An antibody Fv against a putative transcriptional regulator from Cyanobacteriota

We start with an antibody Fv whose loops sit across a largely helical face of a putative transcriptional regulator from Cyanobacteriota, possibly just one domain of that protein. Every structure here is predicted, and every outcome is inferred from those predictions without any measurement.

The starting design is: VH: EVQLVESGPALVKPTQTLTLTCSFSGFSLNTSRVWMSWIRQPPGKALEWLALIVYFDGEDYITYSSSLKTRLTISKDTSKSQVVLTMTNMDPVDTATYYCARMLKERGTPVIYIDLWGRGTLVTVSS VL: QPVLTQPPSASGTPGQRVTISCSGSSSNFEFYFVSWYQQVPGTAPKLLIYGNDKRASGVPDRFSGSKSATSASLAISGLQSEDEADYYCAAIPSPATGIYVFGGGTKLTVL

The target is: MGSSSRITAGVKKTLSLKQPQVGYLIRELRQLAGLTQEQFALRLGVAYATINRWENARVQPSSLALQQIRAVIDELGESPSPQLREGSRNLLLSYLEIQD

Predicted starting complex, target first:
């Protein structure tokens, strides 16, 4: 008993959000992390204009981009800061679509 | 039928700890679409949200009002269909009607709202 | 943290249309989802509007909500004497915080 349930407890689902909700999530995540759009772009390896377009609902992020965004949420969920851990969990609670 | 009923003392003395129980029926808390909250309202004054609790992915998530965070504890006992609020170090300014509330969350958006309020219970903190 | 501001009072005569505003000081207000609650004196609040403009079950269609980038409004058309109550807007200003916030309330008087 005990540790065998790790794979069922993990939050492994990819984000499947569409605009405009995904743009709201991206902005909230960036603000939670305390980053400018330029800094967030550097973090994700994308152009500044890409972050701006995502946040303003002009472009849907690719599935690969959504994986990168999810990885930031997961990283903050392991932060020593309670504010970052709680904030990242609240974002998942607000935006993650659960299939039941 | 869906119901929320608050219970607890009508009168507490300064410095005492208040414990309020919300007994609910007609729904379950085993979903992230149902959030439970406490709100208070001093006589003649505005509504003030205090705390919430919600189940998500095997865990309970709890949020407190930032100004009252150090004084509040919220918990649930799903076997008894109860949500409990504890507030420490009561003061006459905490005299208020305390409401239990059910919140509903829309799927895939941050839309959340109180769809059901309890009747409220007046708690007076003696001066 | 963001504050929701409502006028402290409003008034109208029966049959008129009245609006009650709710404004936020944050640049993020355009992303808020606003709810409206009615509280008749001596009773618990009840839901009127959620998600900016969606009417709760059983609420007459003379109640409506709207939202702009900087303000939300509750409109009551065909004002009736039983509409005399306190009205509160509410939202979560930042989903990351999870903190629910009420406006200060508006006392509506039906003259």
């Amino acid at each position: 008993m005990g540790s065998s349930s790790r794979i069922t407890a993990g939050v492994k689902k990819t984000l499947s959000l569409k605009q405009p909700q995904v743009g709201y999530l991206i902005r909230e995540l960036r603000q939670l992390a305390g980053l400018t759009q330029e800094q967030f772009a550097l973090r994700l390896g994308v152009a500044y204009a890409t972050i701006n377009r995502w946040e303003n609902a002009r472009v849907q992020p690719s599935s690969l981009a959504l994986q990168q965004i999810r990885a930031v949420i997961d990283e903050l969920g392991e932060s020593p800061s309670p504010q970052l851990r709680e904030g990242s969990r609240n974002l998942l609670l607000s935006y993650l679509e659960i299939q039941d | 039928e869906v119901q929320l009923v608050e219970s607890g003392p009508a009168l507490v003395k300064p410095t005492q700890t208040l414990t309020l129980t919300c007994s609910f029926s007609g729904f379950s808390l085993n979903t992230s679409r149902v959030w439970m909250s406490w709100i208070r309202q001093p006589p003649g004054k505005a509504l003030e949200w205090l705390a919430l609790i919600v189940y998500f992915d095997g865990e309970d998530y709890i949020t407190y009002s930032s100004s009252l965070k150090t004084r509040l504890t919220i918990s649930k006992d799903t076997s008894k269909s109860q949500v409990v609020l504890t507030m420490t170090n009561m003061d006459p300014v905490d005299t208020a009607t305390y409401y239990c509330a059910r919140m509903l969350k829309e799927r895939g958006t941050p839309v959340i709202y109180i769809d059901l309020w309890g009747r409220g219970t007046l708690v007076t903190v003696s001066s | 943290q963001p504050v929701l501001t409502q006028p402290p009072s409003a008034s109208g005569t029966p049959g008129q249309r009245v609006t009650i505003s709710c404004s936020g000081s944050s640049s993020n207000f355009e992303f808020y989802f606003v709810s409206w609650y009615q509280q008749v004196p001596g009773t618990a609040p009840k839901l009127l509007i959620y998600g900016n403009d969606k009417r709760a079950s059983g609420v007459p269609d003379r109640f409506s909500g709207s939202k702009s980038a900087t303000s939300a409004s509750l409109a009551i058309s065909g004002l009736q004497s039983e509409d005399e109550a306190d009205y509160y807007c509410a939202a979560i200003p930042s989903p990351a915080t999870g903190i629910y916030v009420f406006g200060g309330g508006t006392k509506l008087t039906v003259l």

Numbering runs sequentially along each chain, without an antibody scheme. Binder residues carry VH or VL, and all others are the target's.

On the heavy side, VH W35, VH V54, VH F56 and VH Y61 gather around target L93, while CDR-H3 meets Q21, S94 and Y95. On the light side, CDR-L1 lies along Y24, R27 and Q31, and CDR-L3 reaches from E28 across to N90, L91 and Y95. Each round makes its swaps on the running best.

1. We begin with VL F31I and VL G98L together. The phenylalanine rests against Y24 and R27, while the glycine only grazes N90. The pair is predicted to stabilize the complex and becomes the running best. The isoleucine lies against Y24 and E28, and the leucine covers N90 and L93. VL E30 gains a salt bridge to R27, though VL T97 loses its backbone hydrogen bond to N90. Leucine may fill empty space, and removing the ring may free R27 to pair, but we cannot divide the credit.

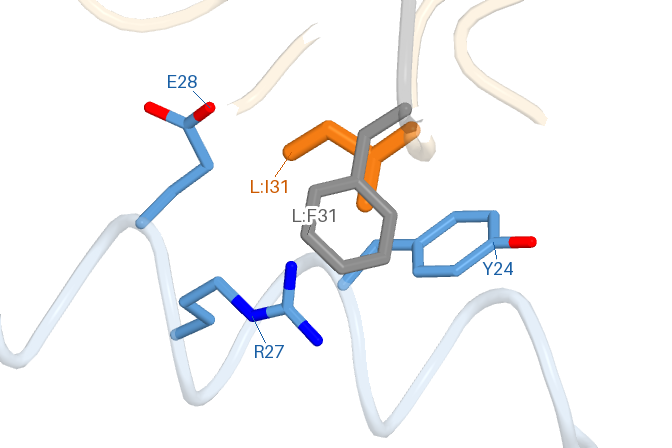
VL F31I beside target Y24, R27 and E28, with the old side chain gray, the new one orange and target residues blue. Only one of the repeated predictions is pictured each time, with dashes for its possible hydrogen bonds; a bond that most other predictions lack is treated as absent in the text.

2. Next, VL N28Y replaces an asparagine in CDR-L1 that hydrogen-bonds to Q31. This design ranks lower, and we leave it behind. The tyrosine keeps that bond and leans on Q31, and VL P95 gains a backbone hydrogen bond to target S94. However, the salt bridge from VL E30 to R27 disappears, so the ring may disturb a pairing worth more than what it adds.

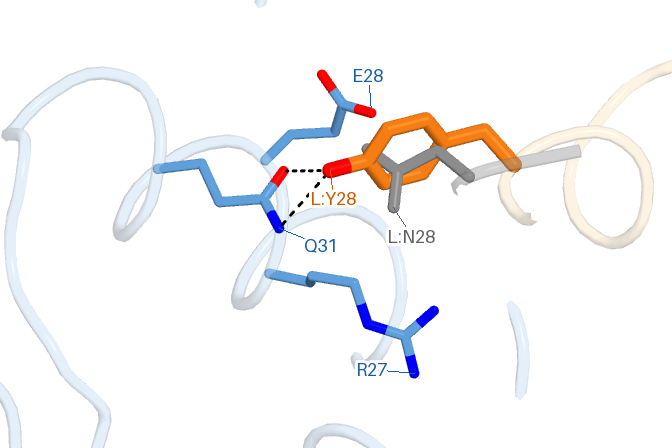
VL N28Y with target R27, E28 and Q31.

3. Now take VH F56L with VH P110Y. In the running best, the phenylalanine nestles among V11, L92, L93 and I98, and the proline sits against target Y95. The design ranks far lower, so neither swap stays. Leucine holds L93 and I98 but lets go of V11 and L92. The tyrosine touches target S94 and Y95, and VL P95 adds contact with L91 and a backbone hydrogen bond to S94. Poorer filling of the hydrophobic patch, a looser CDR-H3 without proline, or both could be responsible.

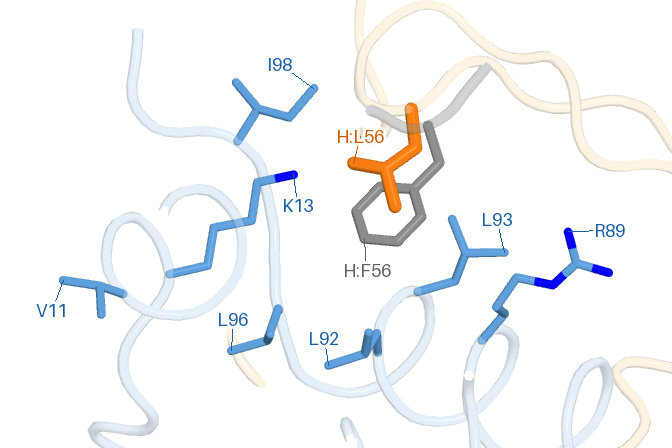
VH F56L among target V11, K13, R89, L92, L93, L96 and I98.

4. In CDR-L3, VL S94R replaces a serine that hydrogen-bonds to E28. The ranking is about the same, and we keep the serine. Arginine makes a salt bridge with E28, VL N28 gains a hydrogen bond to that glutamate, and VH V54 slips off L93. Perhaps the charge pair only repays the cost of ordering a long side chain and stripping away its water.

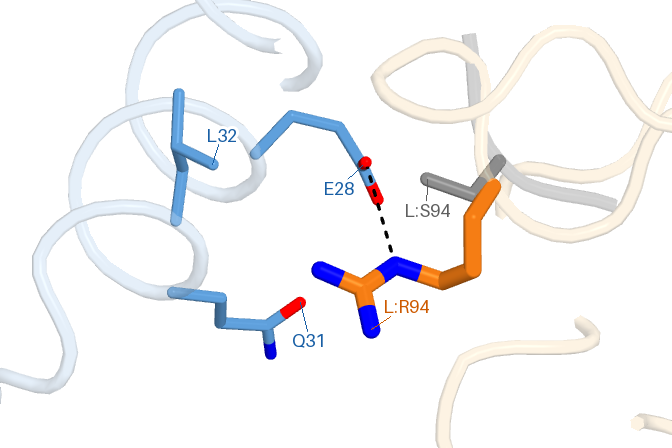
VL S94R near target E28, Q31 and L32.

5. This round makes VH P110D alone, at the proline resting on target Y95. The swap is predicted to destabilize the complex and is dropped. Yet aspartate still touches Y95 and adds a hydrogen bond to it, while VL P95 picks up L91. The contacts do not explain the loss. Proline may help hold the loop's shape, and a partly buried charge may be costly.

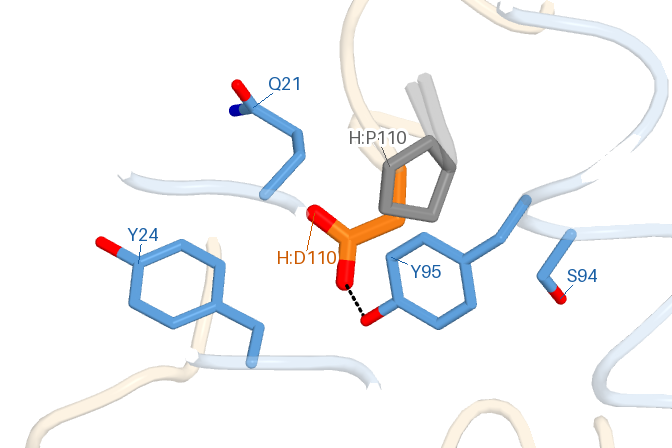
VH P110D with target Q21, Y24, S94 and Y95.

6. Consider VL A96H, where alanine touches L91 and makes a backbone hydrogen bond to N90. It ranks lower, so alanine stays. Histidine preserves those interactions, reaches L32 and G87, and hydrogen-bonds to E28, while VL P95 gains a backbone hydrogen bond to target S94. The added contacts would not lead us to expect this result. Possibly a bulky polar ring is expensive to fit beside these leucines.

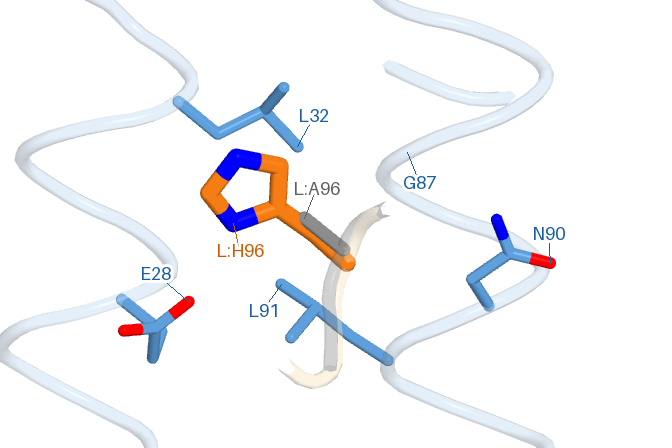
VL A96H among target E28, L32, G87, N90 and L91.

7. Here VH P110A comes with VL L98R. The proline meets target Y95, and the leucine lies over N90 and L93. Together the swaps are predicted to destabilize the complex greatly, and both are discarded. Alanine still touches Y95, and arginine keeps the leucine's partners while hydrogen-bonding to N90. With no lost contact to blame, we might suspect a more flexible CDR-H3 or a charge beside hydrophobic L93, but this round cannot separate them.

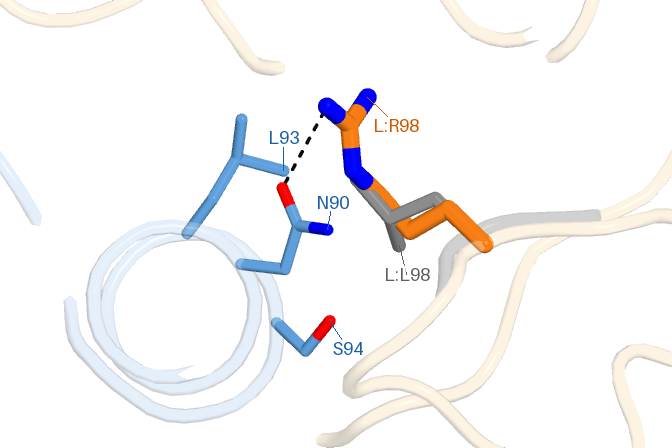
VL L98R beside target N90, L93 and S94.

8. Over in CDR-H1, VH T31S trims a threonine that hydrogen-bonds to D100, at the target's C-terminus. The ranking hardly moves, and the running best stands. Serine only brushes D100, and VH V54 loses touch with L93. A bond to a probably mobile chain end seems to be worth little.

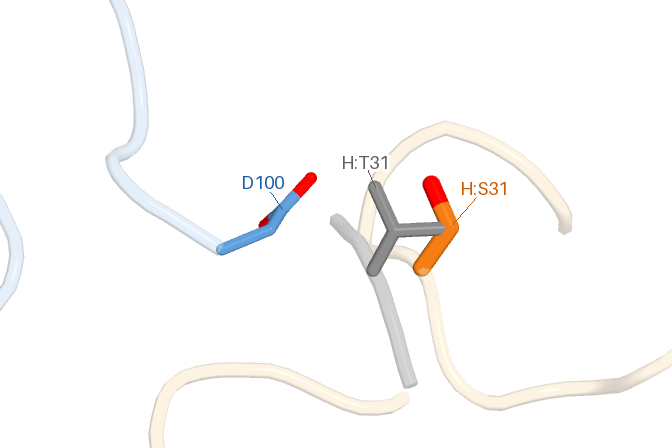
VH T31S next to target D100.

9. VL E30D shortens the glutamate that forms a salt bridge with R27. This ranks higher, and we carry it forward. Aspartate keeps the bridge, and nearby VL N28 now hydrogen-bonds to R27 as well. The charge is unchanged, so the benefit is probably geometric: a shorter side chain may hold the arginine where its neighbor can also reach it.

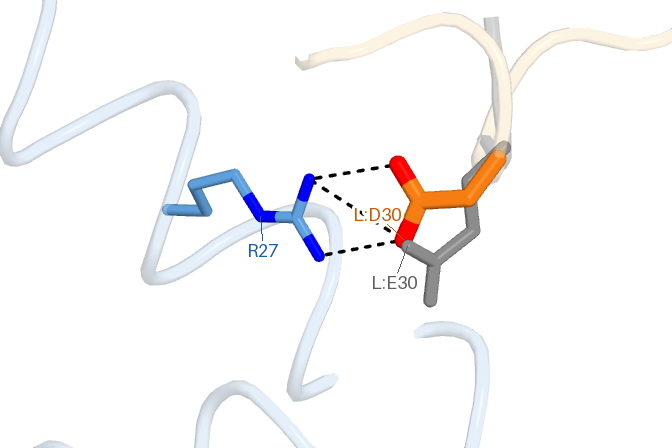
VL E30D next to target R27.

10. We now combine VH P110V, at the proline against target Y95, with VL D30E, at the aspartate paired with R27. The combination ranks lower and is set aside. Valine touches target S94 and Y95. Glutamate keeps the bridge, but VL N28 loses its bond to R27. VH F56 also leaves V11, and VH D57 trades a hydrogen bond to the G10 backbone for contact with I98. Undoing the previous round could explain the drop by itself, so valine's share is uncertain.

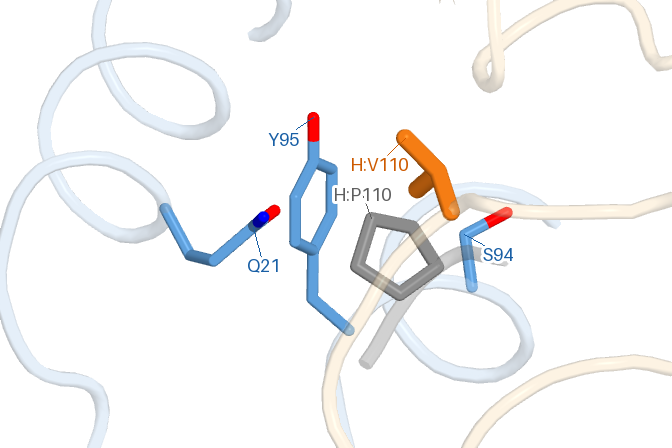
VH P110V with target Q21, S94 and Y95.

11. VL P95Y replaces the CDR-L3 proline that lies against target E28 and Y95. It is predicted to stabilize the complex and joins the running best. The new tyrosine makes a backbone hydrogen bond to E28 and rests on target S94 and Y95. VH P110 reaches Q21, and VH Y61 and VL L98 settle onto L93 as VH V54 leaves it. Replacing proline frees a backbone NH, which may permit the new bond, while the ring probably suits its aromatic neighbor.

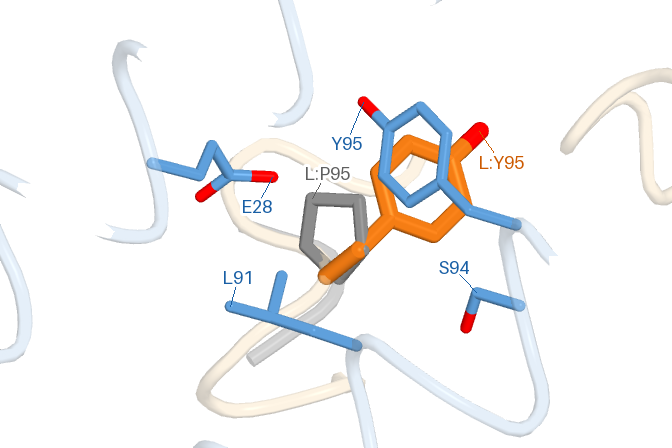
VL P95Y among target E28, L91, S94 and Y95.

12. In CDR-H2, VH Y61E replaces a tyrosine lying across R89 and L93. The design ranks about level, so tyrosine remains. Glutamate forms a salt bridge with R89, hydrogen-bonds to S3 and still touches L93. VH F56 engages R89 and VH V54 returns to L93, but VH P110 leaves Q21, VL I31 leaves E28 and VL L98 leaves L93. The gains and losses may simply cancel.

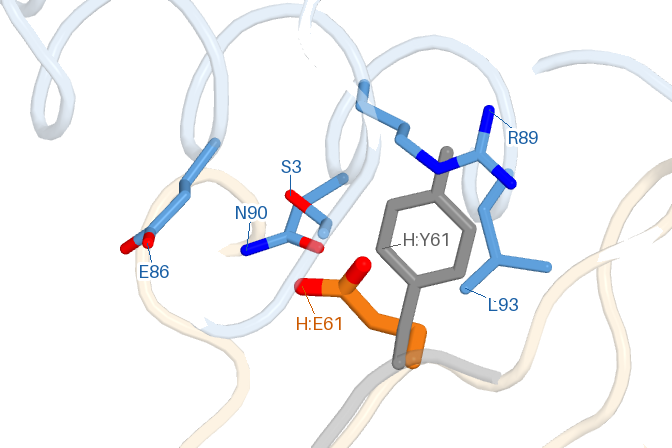
VH Y61E with target S3, E86, R89, N90 and L93.

13. Staying in that loop, we pair VH F56Y with VH Y61K. The phenylalanine contacts V11, L92, L93 and I98, and the tyrosine R89 and L93. Predicted stability is essentially unchanged, and neither swap is kept. VH Y56 retains only L93 and I98. Lysine bridges to E86, hydrogen-bonds to N90 and touches L93, but sits near positively charged R89. Light-chain contacts shift too, including a new backbone hydrogen bond from VL D30 to Y24. New polar interactions may offset the repulsion and lost packing.

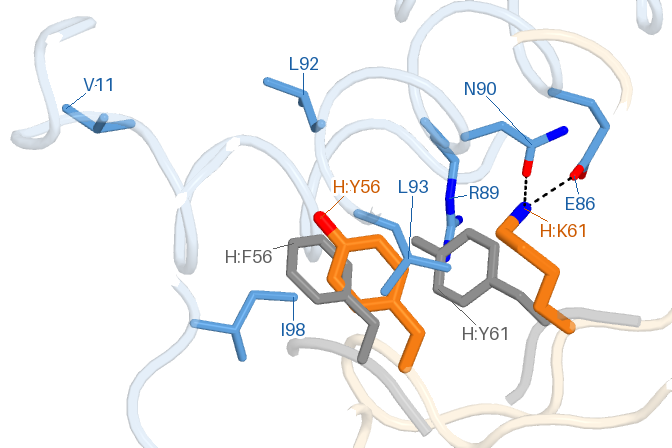
VH F56Y and VH Y61K among target V11, E86, R89, N90, L92, L93 and I98.

14. VH K105I changes a CDR-H3 lysine that leans on target S94 and hydrogen-bonds to its backbone. The design ranks much as before, and lysine stays. Isoleucine touches I98 instead, and VH G108 forms a backbone-to-backbone hydrogen bond with that residue, while VH F56 loses L92 and I98. It looks as though one loop takes over I98 from another, with no net benefit.

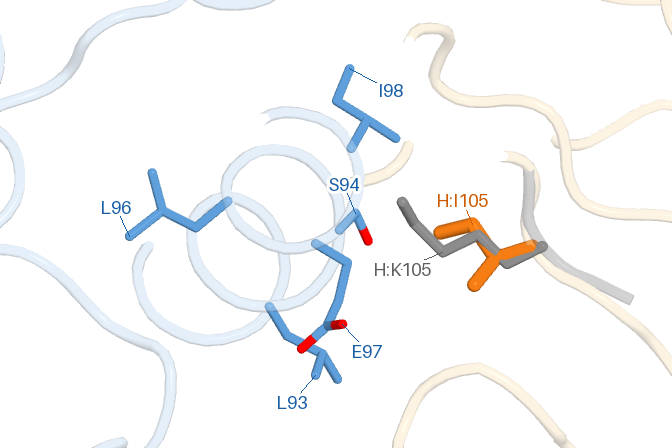
VH K105I near target L93, S94, L96, E97 and I98.

15. Further along, VH G108N adds a side chain to a glycine whose backbone hydrogen-bonds to E97. We see no real change in rank and keep the glycine. Asparagine makes the same bond, while VH V54 picks up L93 and VL Y95 rests against E28. Because the bond uses the backbone, this side chain probably has little to add.

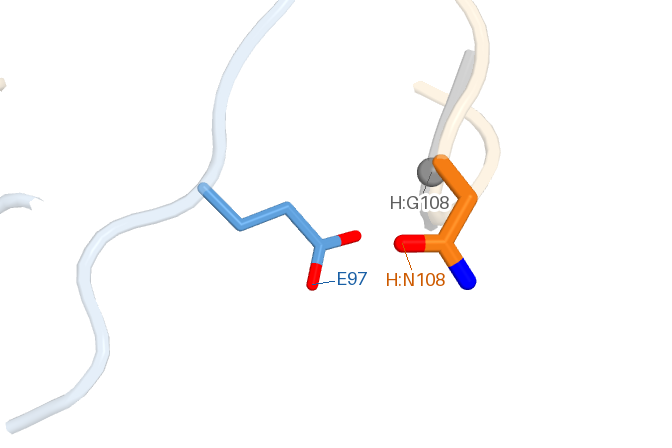
VH G108N next to target E97.

16. VH D57F arrives with VH Y61V. The aspartate touches V11, and the tyrosine covers R89 and L93. This pair ranks roughly even with the running best and is not adopted. Phenylalanine spreads over I7, G10, V11 and I98, and valine keeps the tyrosine's partners. VH S32 bonds to D100 and VH F56 reaches I7, but VL I31 loses E28 and VL L98 loses L93. Contacts near the target's possibly flexible ends may only compensate for those lost on its helices.

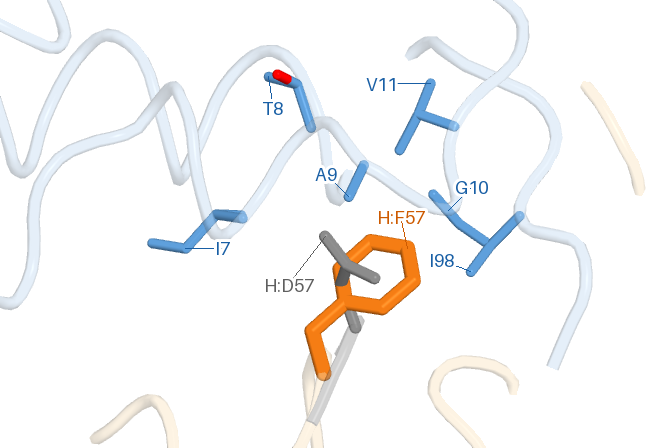
VH D57F with target I7, T8, A9, G10, V11 and I98.

The best design overall comes from round 11. It carries VL E30D, VL F31I, VL P95Y and VL G98L, with VH unchanged. It ranks far higher than the start, and its interface is predicted with confidence.

Its sequence is: VH: EVQLVESGPALVKPTQTLTLTCSFSGFSLNTSRVWMSWIRQPPGKALEWLALIVYFDGEDYITYSSSLKTRLTISKDTSKSQVVLTMTNMDPVDTATYYCARMLKERGTPVIYIDLWGRGTLVTVSS VL: QPVLTQPPSASGTPGQRVTISCSGSSSNFDIYFVSWYQQVPGTAPKLLIYGNDKRASGVPDRFSGSKSATSASLAISGLQSEDEADYYCAAIPSYATLIYVFGGGTKLTVL

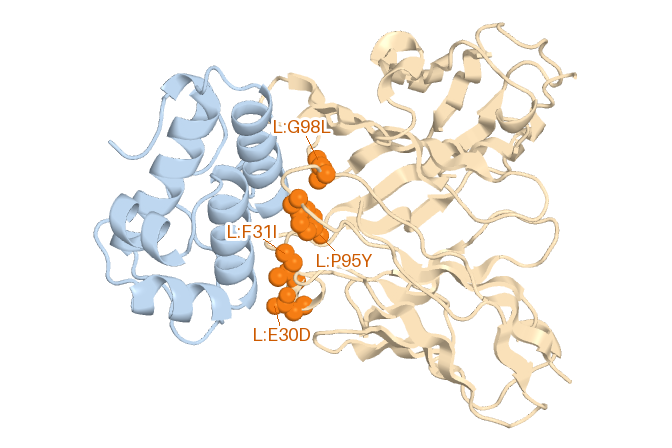
The whole final complex, with the target pale blue, the binder pale orange and side chains that differ from the start as orange spheres.

So what does this target want? Around L93, the predictions favor hydrophobic cover from VH W35, VH F56 and VL L98, although no round isolates their contributions. Against target Y95, they favor proline at VH 110 and tyrosine at VL 95. At R27, they favor a short acid at VL 30 supported by asparagine at VL 28, with VL I31 and VL F33 covering Y24 nearby. Beside L91, a small alanine at VL 96 fares better than histidine. VH 61 appears tolerant, and the swaps tried at VH 31, VH 105, VH 108 and VL 94 make little difference.

The predictions argue against bulky rings at VL 28 and VL 96, and against replacing VH P110, especially while also shrinking VH F56 or putting a charge at VL 98. They favor preserving the fit around R27, L93 and Y95 over simply collecting more hydrogen bonds and salt bridges.